# Nanobody binding to a Neisseriaceae antibiotic biosynthesis monooxygenase family protein

The binder covers a helical stretch and a neighbouring strand on its target, an antibiotic biosynthesis monooxygenase family protein from Neisseriaceae. This surface mixes hydrophobic side chains with acidic and polar ones. All structures and binding effects here are computed predictions, not experimental findings.

Target sequence: MQPVKIVAAIVIKPEYGQELFDVFQRLVLASRQEAGNLRYDLHQDIENPDRVVFFEIWRSQAAVDAHATTVHFQDFLKAIEGKTESLEIIQMHDISDNAIQ

Starting nanobody (VHH), numbered sequentially along the chain: QVQLVESGGGMVQPGGSLRLSCAASGFTSGYLLDSWVRRAPGKGPEWVSVIVSSGGYTSYADSVEGRFTISRDNAKNTLYLQMNSLKPEDTALYYCARASIYSNHFKIYWGQGTQVTVSS

In silico complex, binder last:
Amino acid sequence: MQPVKIVAAIVIKPEYGQELFDVFQRLVLASRQEAGNLRYDLHQDIENPDRVVFFEIWRSQAAVDAHATTVHFQDFLKAIEGKTESLEIIQMHDISDNAIQ
Amino acid sequence: QVQLVESGGGMVQPGGSLRLSCAASGFTSGYLLDSWVRRAPGKGPEWVSVIVSSGGYTSYADSVEGRFTISRDNAKNTLYLQMNSLKPEDTALYYCARASIYSNHFKIYWGQGTQVTVSS
């Protein structure tokens, strides 16, 4: 079973910045408690403070699917509705010898 | 043009069963999950069940687990909720929802809701 890595990039509407930052922090903390989660980190684009990027590592696709069905993920989706300019999710697997840490 | 339409609600006695349907039309592709959400009288929305777009994983609220089953028929583009062993506390307006990303734009689409009433 191969780990799944995810990059999720969100451009937020500026008027919701502080509200959504709090939402993102709660999502990070809850997602890190999932048994299938190996990494869940939040980053801000250096050149565009309204863009954030999640970098995630999951044990398996089943772990990714389980994450998508959690209450904290459902709460996250509801909270961002209508408040983002864009959302892109890319699921990936390694094609080089990548470090997990 | 995008539409979700629920059906199958009605009145039923405690212990009875109902099957809700949610017909999706006008969607092109690129969605994350489908879900059922209910709103009981005087209460806020409560998540009931979710199925990922691949169909490989489902999840249920504790209050309905073991009694309700979510499923999809991809040929008919229809989401189902089989509700067994219904209780008065299951009385609510039931909505289906689809969380979609299209051209990097995230949106949740909602149906109009179908009423389920469980009473003696």

At the start, the binder's CDR1 touches target A68, F73 and I89, its CDR2 covers D65, A66 and T69, and its CDR3 lies against the segment from L77 to I89. Each mutant is made from the working design, the best so far, and its mutations carry forward only if it improves on that design.

## 1. N104T

Binder N104, in CDR3, forms a backbone hydrogen bond with target L87 and rests against E88. Compared with the working design, N104T is predicted to produce equivalent binding. Threonine keeps these contacts and adds target S86. A bond between backbones needs no particular side chain, which may explain the tolerance.

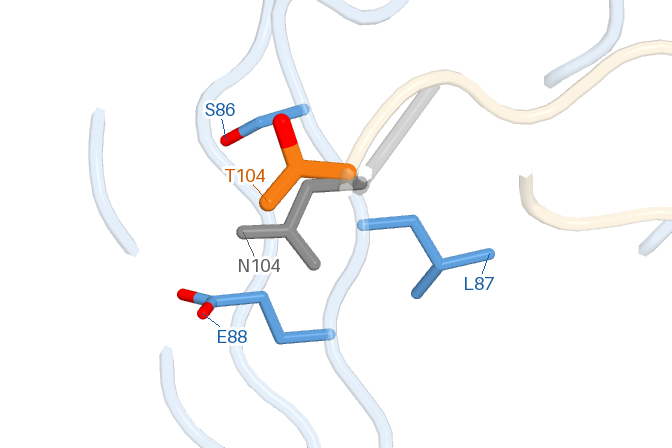
N104T beside target S86, L87 and E88, with the old side chain gray, the new one orange and target residues blue. In every panel, a dashed line is a polar contact in that particular model; the text follows the consensus of the predictions, so the two can differ.

## 2. L33I

Binder L33, in CDR1, touches target A68 and F73. The L33I mutant is expected to bind less avidly than the working design. Isoleucine reaches the same residues, but binder Y31 gains target D65 and A68, I101 trades target L87 for F73, and N104 leaves E88. Branching nearer the backbone may shift how the loops sit.

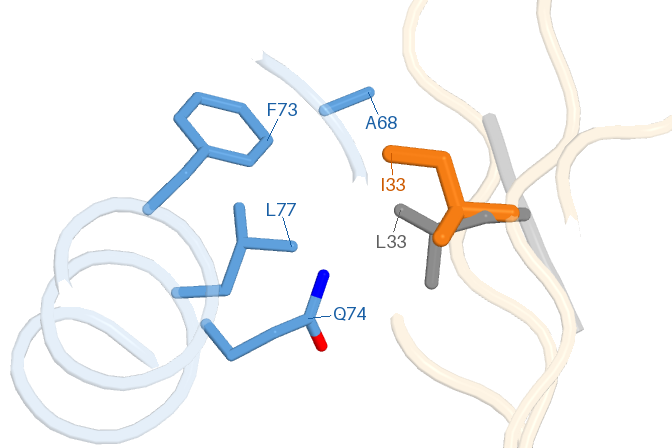
L33I with target A68, F73, Q74 and L77.

## 3. I101V/N104F

Binder I101 lies against target L87 and I89, while N104 meets L87 and E88. If tested, I101V/N104F is predicted to come out behind the working design. Phenylalanine preserves the contacts at 104, but the shorter valine loses I89. Reduced hydrophobic packing is a plausible cause, though neither mutation is isolated.

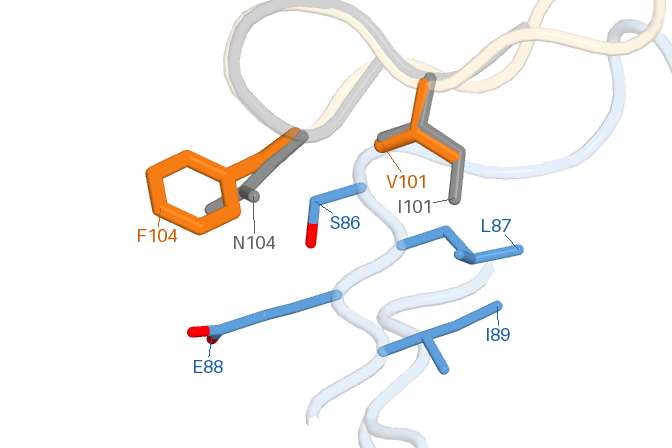
I101V/N104F with target S86, L87, E88 and I89.

## 4. L33Y/I108T

Binder L33 contacts target A68 and F73, and I108, in CDR3, leans on target E81. With L33Y/I108T, the complex is predicted to form far less readily. No reliable bound arrangement emerges, so contacts cannot explain the result. Tyrosine may be too bulky at 33, but the smaller, polar threonine could also contribute.

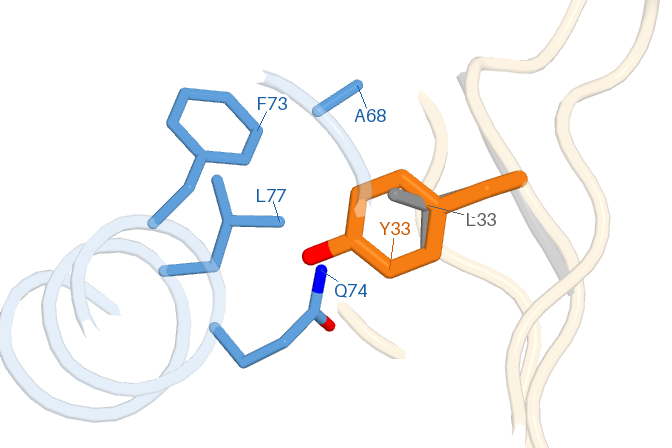
L33Y, laid onto the earlier design's pose, with target A68, F73, Q74 and L77.

## 5. G56N/N104L

Binder G56, in CDR2, has no lasting target contact, and N104 sits at target L87 and E88. With G56N/N104L, predicted affinity rises, and this becomes the working design. N56 only grazes target D65, while L104 retains the backbone bond and the E88 contact. These small differences do not show which mutation helps, or why.

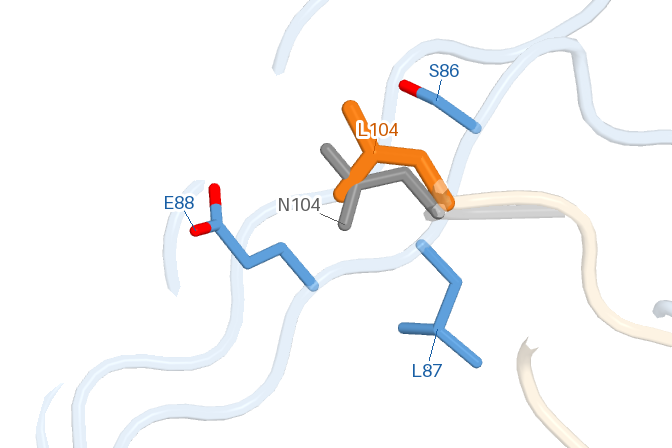
N104L with target S86, L87 and E88.

## 6. Y57S

Binder Y57, in CDR2, lies across target D65, A66 and T69. Y57S produces tighter predicted binding and joins the working design. Serine hydrogen-bonds to T69 and the backbone of D65. Binder S54 also gains a hydrogen bond to D65, V52 reaches target A68 and W47 reaches K78, although V50 leaves T69. A small hydroxyl side chain probably lets the loop settle closer to the helix.

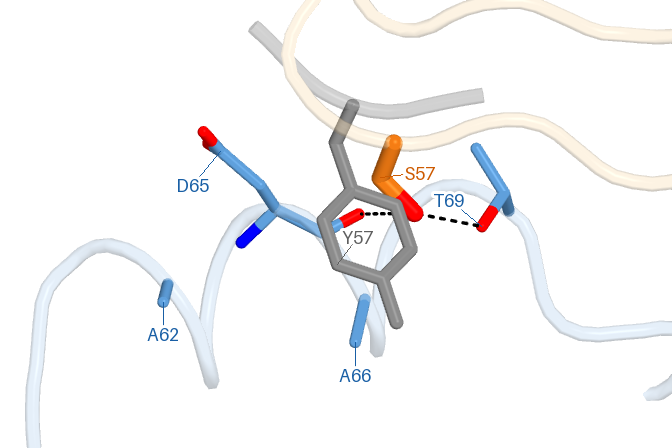
Y57S with target A62, D65, A66 and T69.

## 7. I51F/S59I

Binder I51 only brushes target T69, whereas S59 rests on it and hydrogen-bonds to its backbone. The I51F/S59I mutant is expected to bind far less avidly than the working design. F51 makes no persistent contact, I59 touches T69 without the bond, and binder S57 loses its hydrogen bonds. Disruption of this polar network is the likely cost, and either mutation could contribute.

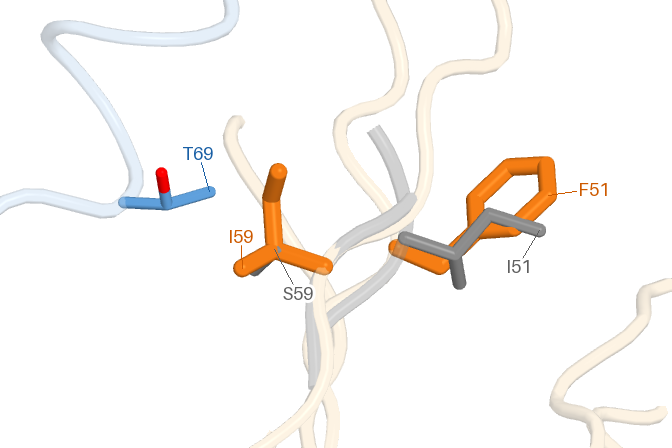
I51F/S59I near target T69, with the old binder laid onto the new pose.

## 8. I51T/F106L

Binder I51 grazes target T69, while F106, in CDR3, nestles among target L77, I80, E81 and L87. In a test, I51T/F106L is predicted to fall far behind the working design. T51 remains marginal, L106 misses L87, and binder L32 and L33 lose target I89 and L77 respectively. Leucine may underfill the space the ring occupies, although an effect of I51T cannot be excluded.

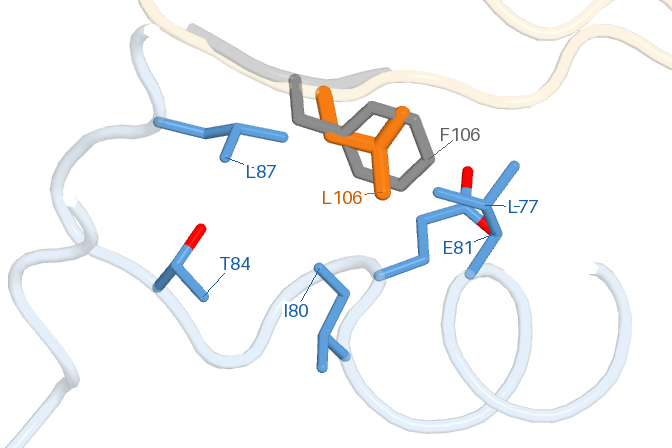
F106L with target L77, I80, E81, T84 and L87.

## 9. H105K

In the working design, binder H105 makes only glancing contact with target E85. After H105K, the modelled complex forms about as readily, so histidine stays. Lysine also scarcely reaches E85, suggesting that its positive charge gains little from the nearby acid.

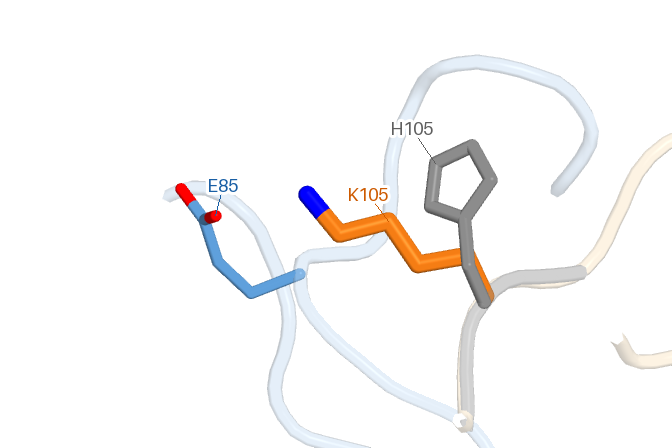
H105K with target E85.

## 10. S35R

Binder S35, in CDR1, has no consistent contact with the target. With S35R, computed affinity falls steeply. Arginine only skims target Q74 and L77, while binder L32 loses I89, I108 loses its backbone hydrogen bond to E81, and W47 shifts from K78 to V71 and Q74. The long, charged side chain probably crowds the interface.

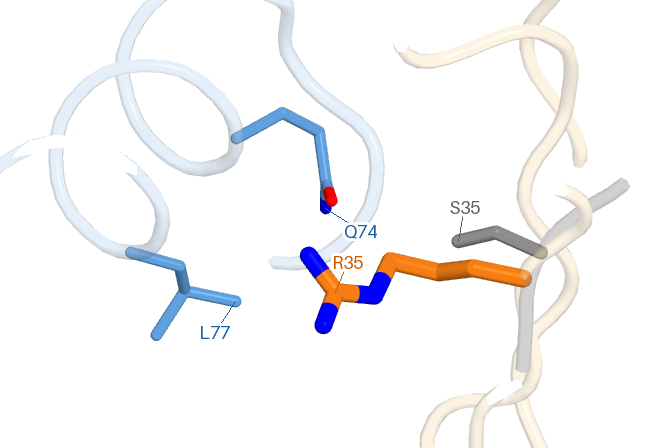
S35R with target Q74 and L77.

## 11. S59H/H105K

Binder S59 touches target T69 and bonds to its backbone, and H105 brushes target E85. S59H/H105K is predicted to bind more tightly, and both mutations enter the working design. H59 gives up the hydrogen bond but spans T69 and V71, while K105 bonds to the E85 backbone. Since H105K alone is neutral, the gain probably comes from the wider reach of H59, alone or together with the lysine.

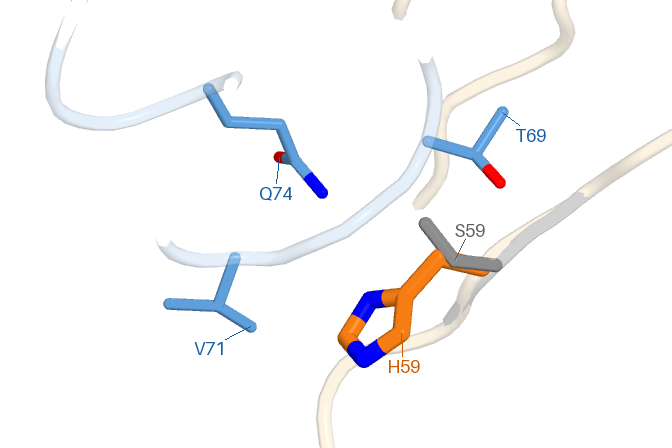
S59H with target T69, V71 and Q74.

## 12. V50Y/I108N

Binder V50 sits against target T69 and Q74, while I108 holds target E81 through packing and a backbone hydrogen bond. V50Y/I108N is expected to bind far less avidly than the working design. The mutant cannot be placed on the target with confidence, so crowding by tyrosine and lost packing at 108 remain guesses.

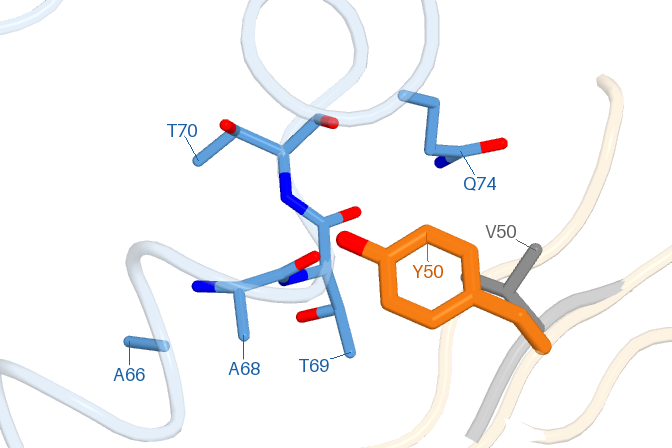
V50Y, laid onto the earlier design's pose, with target A66, A68, T69, T70 and Q74.

## 13. L32Q

Binder L32, in CDR1, bridges target L77 in a helix and I89 in the strand. If tested, L32Q is expected to finish far behind the working design. Glutamine finds no stable contact, and binder L33 also loses L77. A polar amide appears poorly suited to this hydrophobic patch, and new contacts from binder Y31 seem unable to compensate.

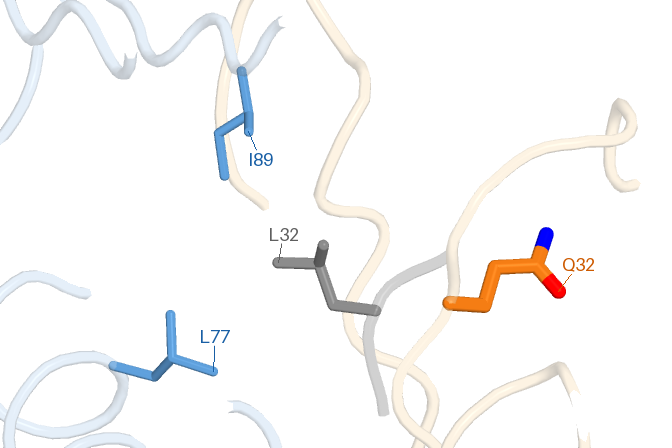
L32Q with target L77 and I89.

## 14. I101V/L104N

Binder I101 touches target L87 and I89, and L104 pairs with the L87 backbone while resting on E88. With I101V/L104N, the complex is predicted to form far less readily. V101 hardly reaches I89, and CDR3 slides along the strand: N104 now pairs with target I89, and F106 with L87. Binder K105 gains a salt bridge to target E88, but L32 loses L77 and I89, and L33 loses L77. The lost hydrophobic packing probably outweighs the new bonds.

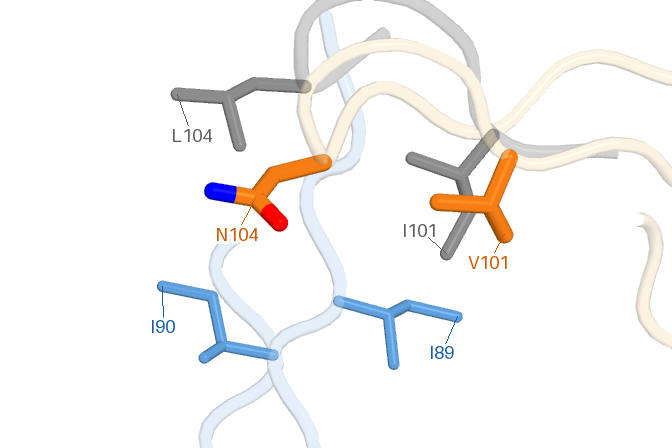
I101V/L104N near target I89 and I90, with the old binder laid onto the new pose.

## 15. S57K

Binder S57 hydrogen-bonds to target T69 and the D65 backbone. With S57K, predicted affinity falls. Lysine lies over D65, A66 and T69 without those bonds, much as the original tyrosine does. Short-range hydrogen bonding seems to matter more here than a charge opposite to that of D65.

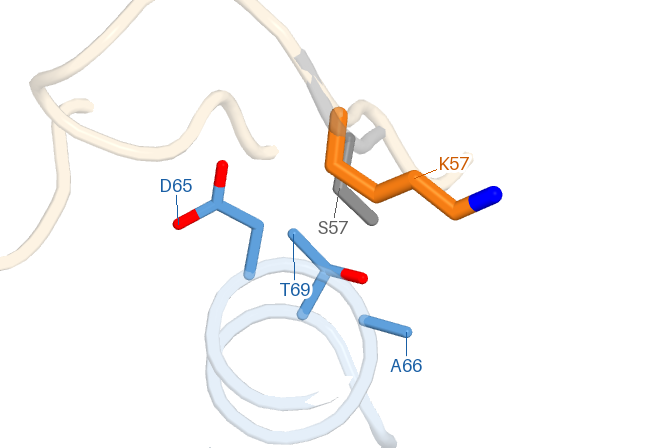
S57K with target D65, A66 and T69.

## 16. I101M/L104I

Binder I101 rests on target L87 and I89, and L104 meets L87 and E88. Compared with the working design, I101M/L104I produces much looser predicted binding. M101 keeps only I89, and the backbone pairing slips again, joining binder I104 to target I89 and F106 to L87. Binder L32 moves from target L77 and I89 to A68 and F73. This displacement may explain the loss, though it cannot be assigned to either mutation.

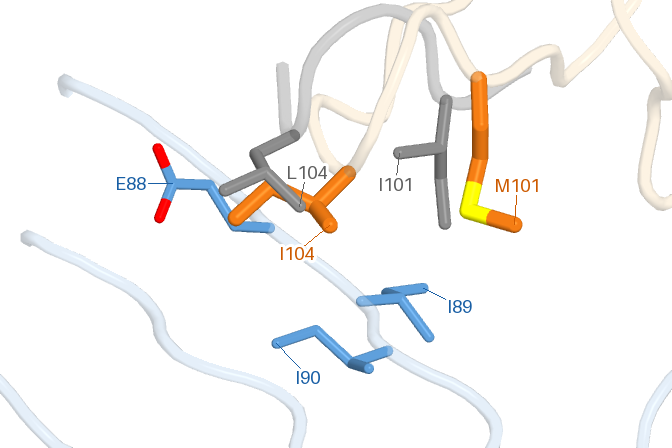
I101M/L104I near target E88, I89 and I90, with the old binder laid onto the new pose.

## What the target wants from a binder

The best design carries G56N/Y57S/S59H/N104L/H105K. It is predicted to bind far better than the start, with a confidently modelled interface.

Final sequence: QVQLVESGGGMVQPGGSLRLSCAASGFTSGYLLDSWVRRAPGKGPEWVSVIVSSGNSTHYADSVEGRFTISRDNAKNTLYLQMNSLKPEDTALYYCARASIYSLKFKIYWGQGTQVTVSS

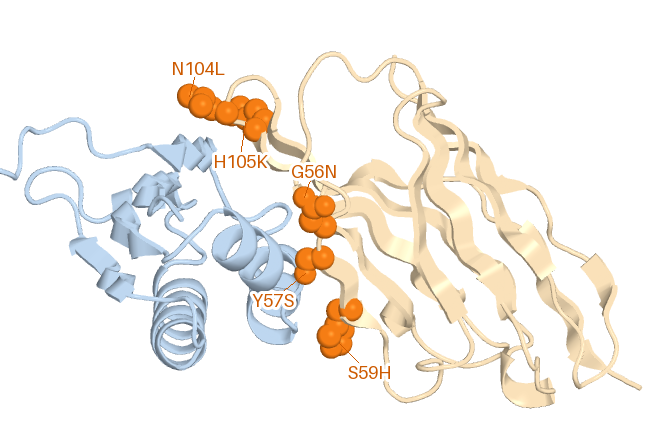
The final complex, with the target pale blue, the binder pale orange and side chains that differ from the start as orange spheres.

The predictions favor a hydrophobic centre, with binder L32, L33, I101 and F106 covering target A68, L77, I80, L87 and I89. Single mutations support leucine at 32 and 33. The case for isoleucine at 101 and an aromatic ring at 106 rests on double mutants, as does that for keeping the flanking V50 and I108.

Against target D65, T69 and V71, they favor a small hydrogen-bonding serine at binder 57, supported by S54, and probably histidine at 59. Along the strand, they favor backbone pairing between binder 104 and target L87, with some freedom in the side chains at 104 and 105.

They disfavor a polar residue at binder 32, arginine at 35, long or bulky side chains at 57, and combinations that slide CDR3 along the strand. Tyrosine at 33 or 50 is also suspect, though each appears only alongside another mutation.